# Mutating a minibinder against a DUF3168 domain-containing protein

This site on a DUF3168 domain-containing protein mixes aromatic and aliphatic side chains with charged and amide groups, spread over strands, loops and a helical segment. A binder, here an 80-residue helical miniprotein, has to cover the nonpolar surface without stranding the polar groups away from water or a partner. All structures and binding effects described here are computed predictions, not laboratory measurements.

Target sequence: MSAIVYPRMEVLQSLYELTADITPNRFITTRPNAVGEQMEEFLLIRISQSMDEWGNVCQFSTGQIAVFARDVQGGLENTLMLERMQSAVMGIFGKERVINTPIYTAWEPRLLPGGSDSAGFHSLIIQFRLQIK

Starting binder sequence: DHPLFRVIDEMKELARRTGNLEMAKKGLKALMNKLGTDPKKFDKNFLKISEKDLEKLFKENGISDENIKLLLKVVRKVKQ

Co-folded model of the target and the binder:
């Protein structure tokens, strides 16, 4: 039985590898259920499964790299960490603001607000357009 | 900045404006099949291809003369 690897997983793995110098704490698709006290920050990498009405022309989608930082004392947002993380994630798109590989193109990264969660983290979201070739 | 991305956006707008999603999809598919799905390849080929060749391409893809005129307007807009 050959391995079943959807192009979608190859895109996620590529983004995982491209963010390796930002943090070791990177997760694909599913937020971890529990994080240890020593994890101060992580990334969550997701791409949409839903195809818009243009999917039979090319697989156009959206992707997100969410940056999470553990709250500082009092449940307050760690603004400095979030800024460092989001800037580093934006940086993987380079000067042209395009990631272009043989299997996909990701472009037009935008910084969107995230929120707080019940596990003591605040987040920001880097959303981008995606073409799976 | 990138013709491929602008063409994608303009074709979606054409579909919304005309109500003819299938015509816009046929146009985009024909362009990407001919010129490439990669922005570097698409953009280079897009800037070189003539309107005569585009008209031929769209006809070969079963697009009516009326709709070809709409698609060529999109191409001209992106090339401006």
């Amino acid at each position: 039985m050959s391995a079943i690897v959807y192009p979608r997983m190859e895109v996620l793995q590529s983004l995982y590898e491209l963010t390796a110098d930002i943090t070791p704490n990177r997760f694909i698709t599913t937020r971890p259920n529990a994080v240890g006290e020593q994890m101060e920050e992580f990334l969550l990498i997701r791409i949409s499964q839903s195809m818009d009405e243009w999917g039979n022309v090319c697989q156009f989608s959206t992707g997100q790299i969410a940056v999470f930082a553990r709250d500082v004392q009092g449940g307050l947002e760690n603004t400095l960490m979030l800024e460092r993380m989001q800037s580093a994630v934006m940086g993987i798109f380079g000067k042209e603001r395009v990631i272009n590989t043989p299997i996909y193109t990701a472009w037009e990264p935008r910084l969107l607000p995230g929120g707080s969660d019940s596990a003591g983290f605040h987040s920001l979201i880097i959303q981008f357009r995606l073409q799976i070739k | 900045d990138h013709p491929l991305f602008r063409v994608i956006d303009e074709m979606k707008e054409l579909a919304r404006r005309t109500g003819n999603l299938e015509m816009a999809k046929k146009g985009l598919k024909a362009l990407m099949n001919k010129l490439g799905t990669d922005p570097k390849k698409f953009d280079k080929n897009f800037l070189k291809i003539s309107e005569k060749d585009l008209e031929k391409l769209f006809k070969e893809n079963g697009i009516s003369d009326e709709n070809i005129k709409l698609l060529l307007k999109v191409v001209r807009k992106v090339k401006q």

Mutations always refer to the binder, and each mutant is built from the running best, initially the starting design.

1. K25E and L28Q alter helix 2. Binder Lys25 hydrogen-bonds to the target's Asn56 and Glu53 backbone while lying against Trp54 and Val57; binder Leu28 contacts target Trp54, Val57 and Phe60. The model estimates that the pair greatly diminishes binding. No reliable bound structure emerges. Reversing a charge and making a nonpolar contact polar could each contribute.

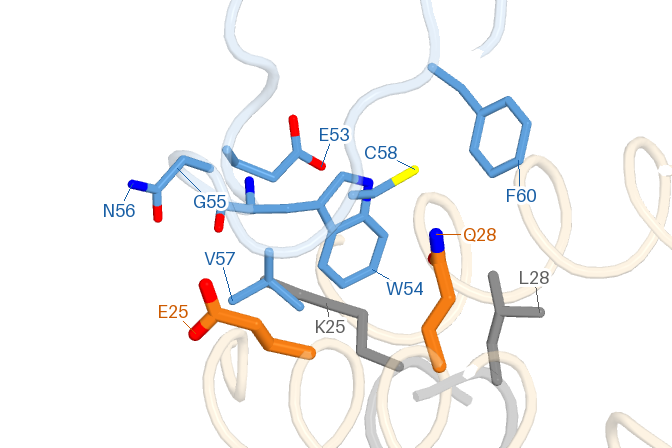
K25E and L28Q near target Glu53, Trp54, Asn56, Val57 and Phe60, with old side chains gray, new ones orange and target residues blue. The close-ups each come from a single predicted structure, whose polar contacts are dashed; the description keeps to bonds found in a majority of the models.

2. M32R and P39R replace a methionine touching target Cys58 and a proline resting against target Asn100 and Thr105. Their predicted effect, relative to the running best, is to reduce binding. The binder's placement becomes uncertain, perhaps because a long, charged arginine fits poorly at one or both positions.

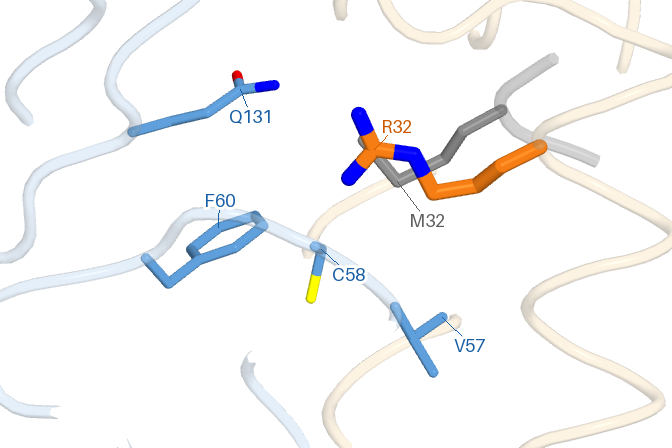
M32R beside target Val57, Cys58, Phe60 and Gln131.

3. F5I changes a helix 1 residue whose ring lies against target Val98, Thr105 and Trp107. The mutation is a predicted loss for binding, and the model cannot settle on a complex. Isoleucine is also hydrophobic, so the ring's reach or flat shape probably matters.

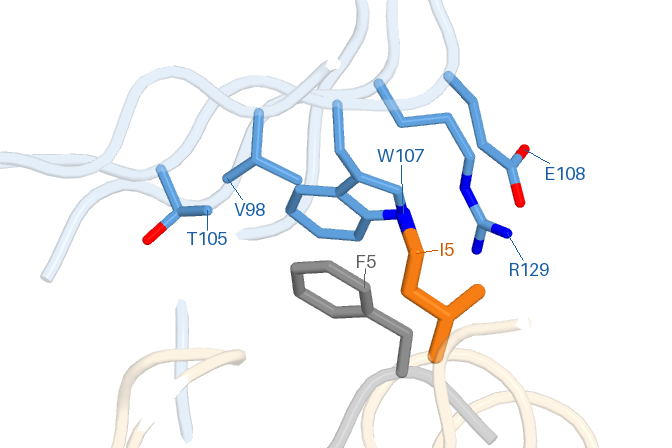
F5I beside target Val98, Thr105 and Trp107.

4. A15V, K25N and K29V come together. Binder Ala15 grazes target Trp54, binder Lys25 hydrogen-bonds to target Glu53 and Asn56, and binder Lys29 leans on target Val57. When these enter the running best, modelled binding declines sharply. The new contacts cannot be assigned. Asparagine may be too short to replace Lys25, though none of the mutations is isolated.

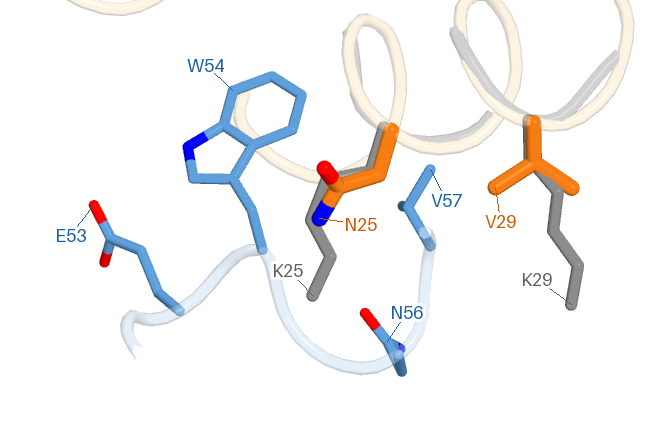
K25N and K29V, overlaid on the earlier design's pose, near target Glu53, Trp54, Asn56 and Val57.

5. F5P, I8F and A24V replace the ring on target Val98, Thr105 and Trp107, an isoleucine on target Phe60, and an alanine on target Trp54. The binder ends up binding worse in the prediction, without a dependable docking geometry. Proline removes the ring and may disturb helix 1, while either larger residue could crowd the interface.

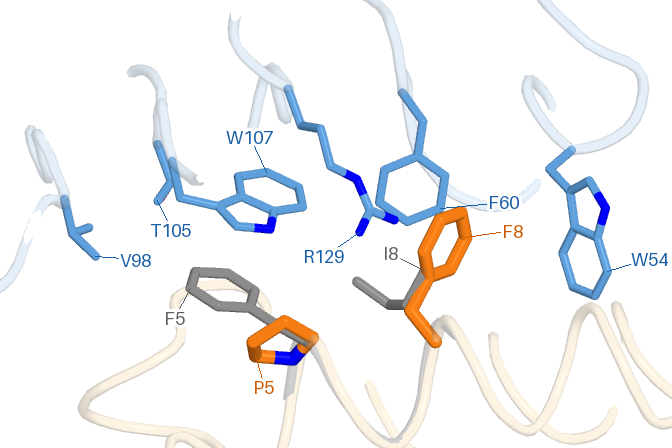
F5P and I8F, overlaid on the earlier design's pose, near target Phe60, Val98, Thr105 and Trp107.

6. M11D changes a helix 1 methionine that contacts target Trp54. The model estimates that it strongly diminishes binding and offers no trustworthy complex. A carboxylate is costly to shield from water, so it may disrupt this contact or the binder's own packing. The starting design remains the running best.

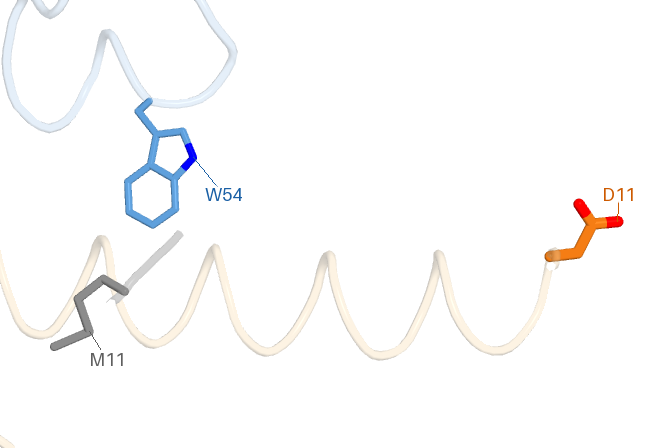
M11D, overlaid on the earlier design's pose, beside target Trp54.

7. K12M replaces a helix 1 lysine that touches target Trp54 and sits near the likewise positive target Arg129. Its computed effect is to improve binding. Binder Met12 keeps the contact with target Trp54 and adds Phe60. Methionine likely preserves the useful flexible chain while removing charge repulsion. K12M is carried forward.

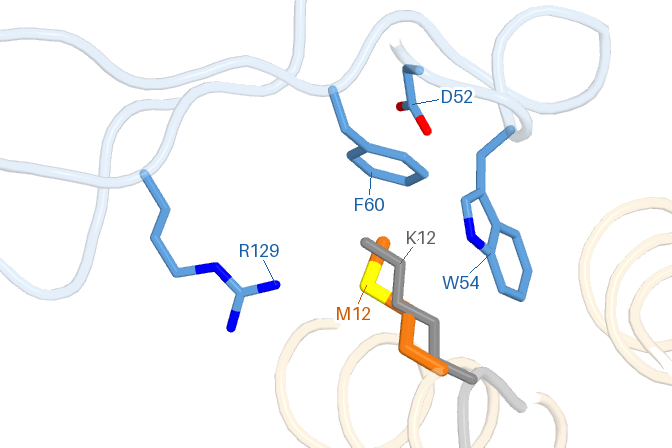
K12M among target Asp52, Trp54, Phe60 and Arg129.

8. D38S changes a loop aspartate that hydrogen-bonds to target Asn100 and forms a salt bridge with target Lys133. It is a large predicted loss for binding, and the bound arrangement is unresolved. Short, neutral serine may fail to replace the carboxylate, either in those contacts or in shaping the binder's loop.

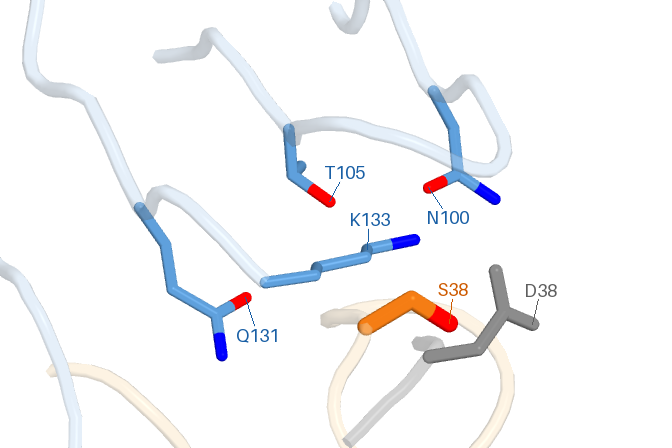
D38S near target Asn100, Thr105, Gln131 and Lys133.

9. L4Y, L35F and K40H alter a leucine that only brushes target Gln131 and two residues without persistent target contacts. When they are introduced, predicted binding improves greatly. Binder Tyr4 lies against target Gln131 and hydrogen-bonds to it, binder His40 hydrogen-bonds to target Glu96, and binder Phe35 makes no lasting contact. The backbone hydrogen bond of binder Thr37 moves from target Gln131 to Lys133, and binder Asp38 loses its hydrogen bond and salt bridge. The new polar contacts may outweigh those losses, but no single mutation can take the credit. All three are carried forward.

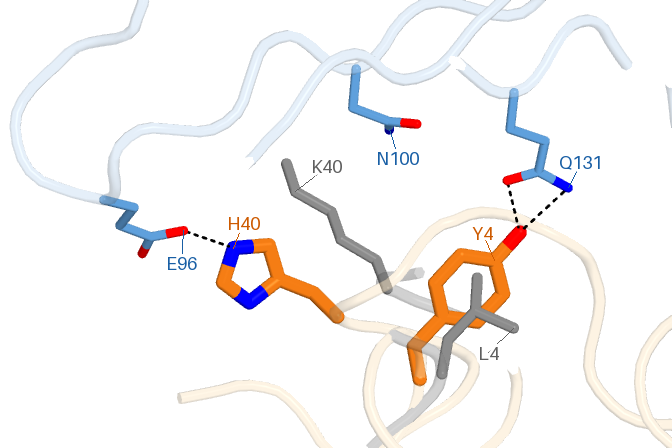
L4Y and K40H with target Glu96, Asn100 and Gln131.

10. P39T and H40R alter helix 3, where the proline touches target Asn100 and the histidine hydrogen-bonds to target Glu96. With this pair, the binder is expected to end up binding worse. Yet binder Thr39 hydrogen-bonds to target Asn100, and binder Arg40 forms a salt bridge with target Glu96. These contacts do not explain the decline; losing proline's rigidity is one possibility.

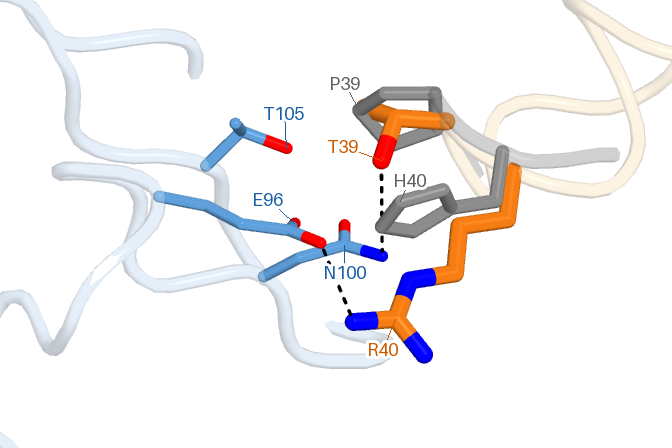
P39T and H40R with target Glu96, Asn100 and Thr105.

11. M12K restores lysine where methionine now contacts target Met51, Trp54 and Phe60. The model estimates that the reversion diminishes binding. The lysine still reaches target Trp54 and Phe60, but loses Met51 and again brings positive charge near Arg129. This supports the repulsion inferred from mutant 7.

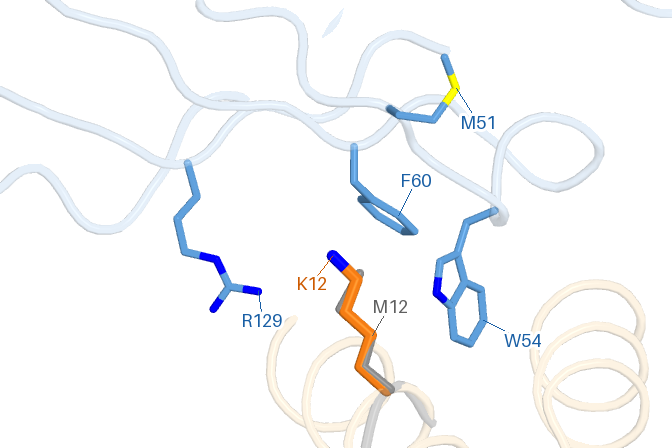
M12K among target Met51, Trp54, Phe60 and Arg129.

12. F5R puts arginine in place of the ring that meets target Val98, Thr105 and Trp107. Relative to the running best, its predicted effect is to reduce binding severely. No convincing complex results. As with isoleucine, the ring is gone, and a charge on this largely nonpolar patch probably adds a penalty.

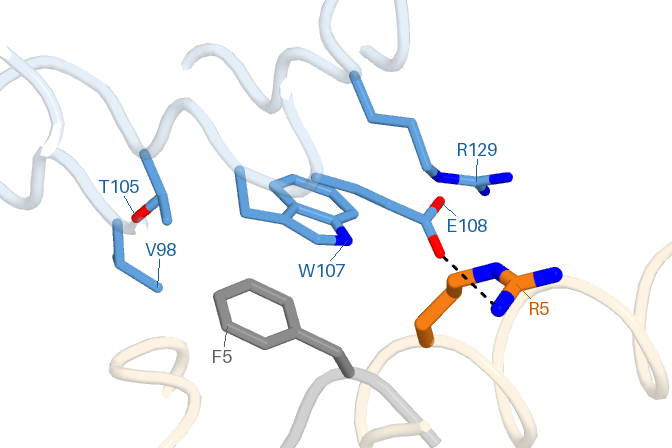
F5R near target Val98, Thr105, Trp107 and Arg129.

13. M11Y, M12W and K25I surround target Trp54. Binder Met11 now only skims it, binder Met12 also touches target Met51 and Phe60, and binder Lys25 hydrogen-bonds to target Glu53 and Asn56. The combination is a large computed loss for binding, leaving the interface undefined. The bulky rings may not fit, and isoleucine's side chain cannot hydrogen-bond, but these effects cannot be separated.

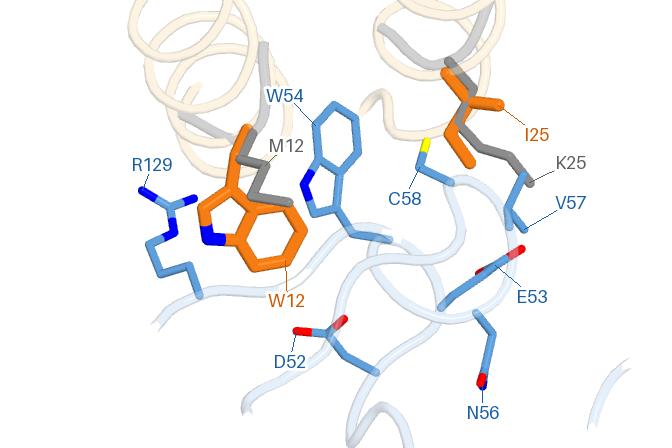
K25I and M12W near target Glu53, Trp54, Asn56, Val57 and Arg129.

14. T37S changes a loop threonine that rests against target Lys133 and makes a backbone hydrogen bond to it; K73E changes a helix 5 lysine with no regular target contact. When both are introduced, modelled binding declines steeply. Binder Ser37 hardly reaches target Lys133, binder Glu73 stays unengaged, and binder Asp38 regains its hydrogen bond to target Asn100. A loosened loop is a plausible cause, though the charge reversal could act indirectly.

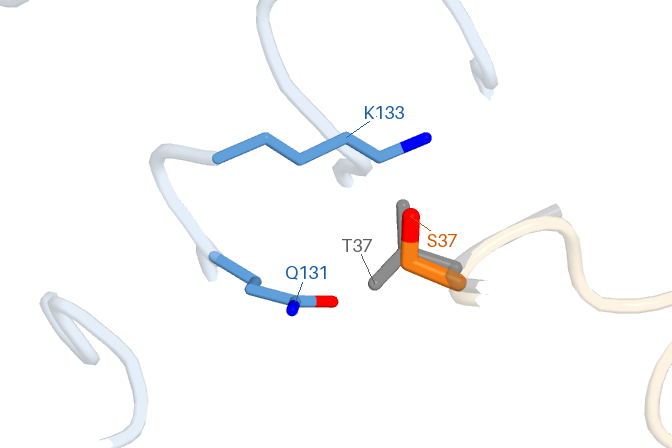
T37S beside target Gln131 and Lys133.

15. H2F and L28F replace a histidine in glancing contact with target Glu96 and Val98, and a leucine against target Trp54, Val57 and Phe60. The binder ends up binding better in the model. Binder Phe2 settles onto target Glu96 and Val98. Binder Phe28 keeps target Trp54 and Phe60, while binder Met32 picks up target Val57. Either ring, or both, may cover the surface more fully. Both mutations are carried forward.

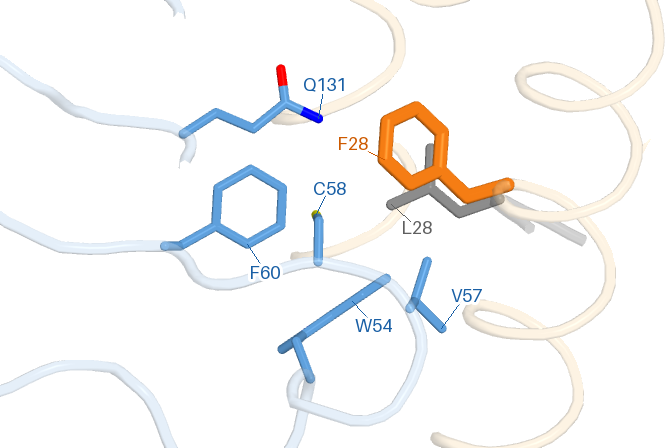
L28F among target Trp54, Val57, Cys58 and Phe60.

16. K25F replaces the lysine that lies along target Trp54 and Val57 and hydrogen-bonds to the target's Asn56 and Glu53 backbone. The model estimates that it greatly diminishes binding. Binder Phe25 touches target Trp54 and Gly55 but makes no hydrogen bonds, and binder Leu21 loses target Glu53 and Trp54. New contacts from binder Met11 to target Trp54 and binder Phe28 to target Cys58 apparently do not compensate. This single mutation suggests that lysine's slender chain and hydrogen-bonding tip suit the position, consistent with mutants 1, 4 and 13.

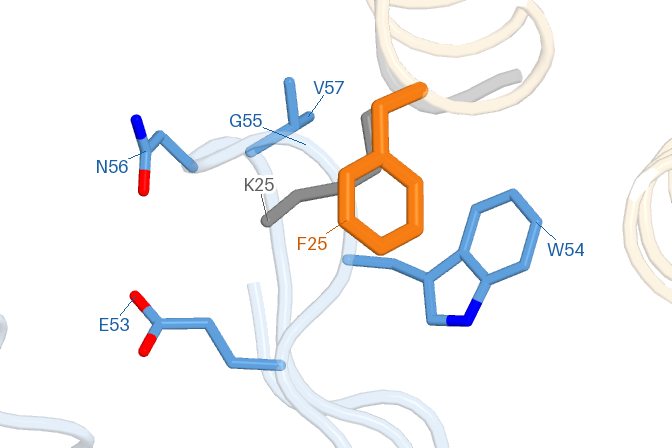
K25F beside target Glu53, Trp54, Gly55, Asn56 and Val57.

The overall best is mutant 15, carrying H2F, L4Y, K12M, L28F, L35F and K40H. It is predicted to bind far better than the starting design, with a confidently modelled interface.

Final binder sequence: DFPYFRVIDEMMELARRTGNLEMAKKGFKALMNKFGTDPHKFDKNFLKISEKDLEKLFKENGISDENIKLLLKVVRKVKQ

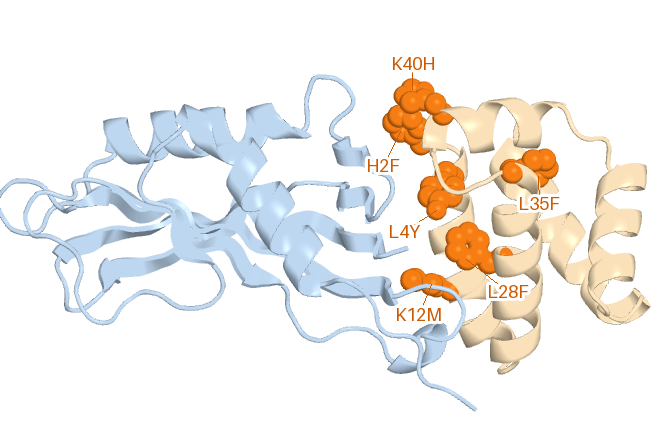
The whole final complex, with the target pale blue, the binder pale orange and side chains that differ from the start as orange spheres.

The predictions favor a binder that covers two nonpolar patches. Around target Trp54 and Phe60, they prefer flexible, neutral methionine at binder position 12 and a large hydrophobic residue at 28, with binder Ile8, Leu21 and Ala24 alongside. On target Val98, Thr105 and Trp107, they prefer phenylalanine at binder position 5, with binder Phe2 extending the coverage toward target Glu96.

Among polar contacts, the clearest preference is for binder Lys25, reaching the target's Asn56 and Glu53 backbone. The favored design also pairs binder Tyr4, Thr37 and His40 with target Gln131, Lys133 and Glu96, respectively, and keeps binder Pro39, although that evidence comes from combined mutations. Binder Asp38 appears worth keeping even though its original contacts do not persist.

The predictions argue against positive charge at binder position 12 near target Arg129, a carboxylate at 11, loss of the ring at 5, and trading the hydrogen bonds at 25 for hydrophobic bulk.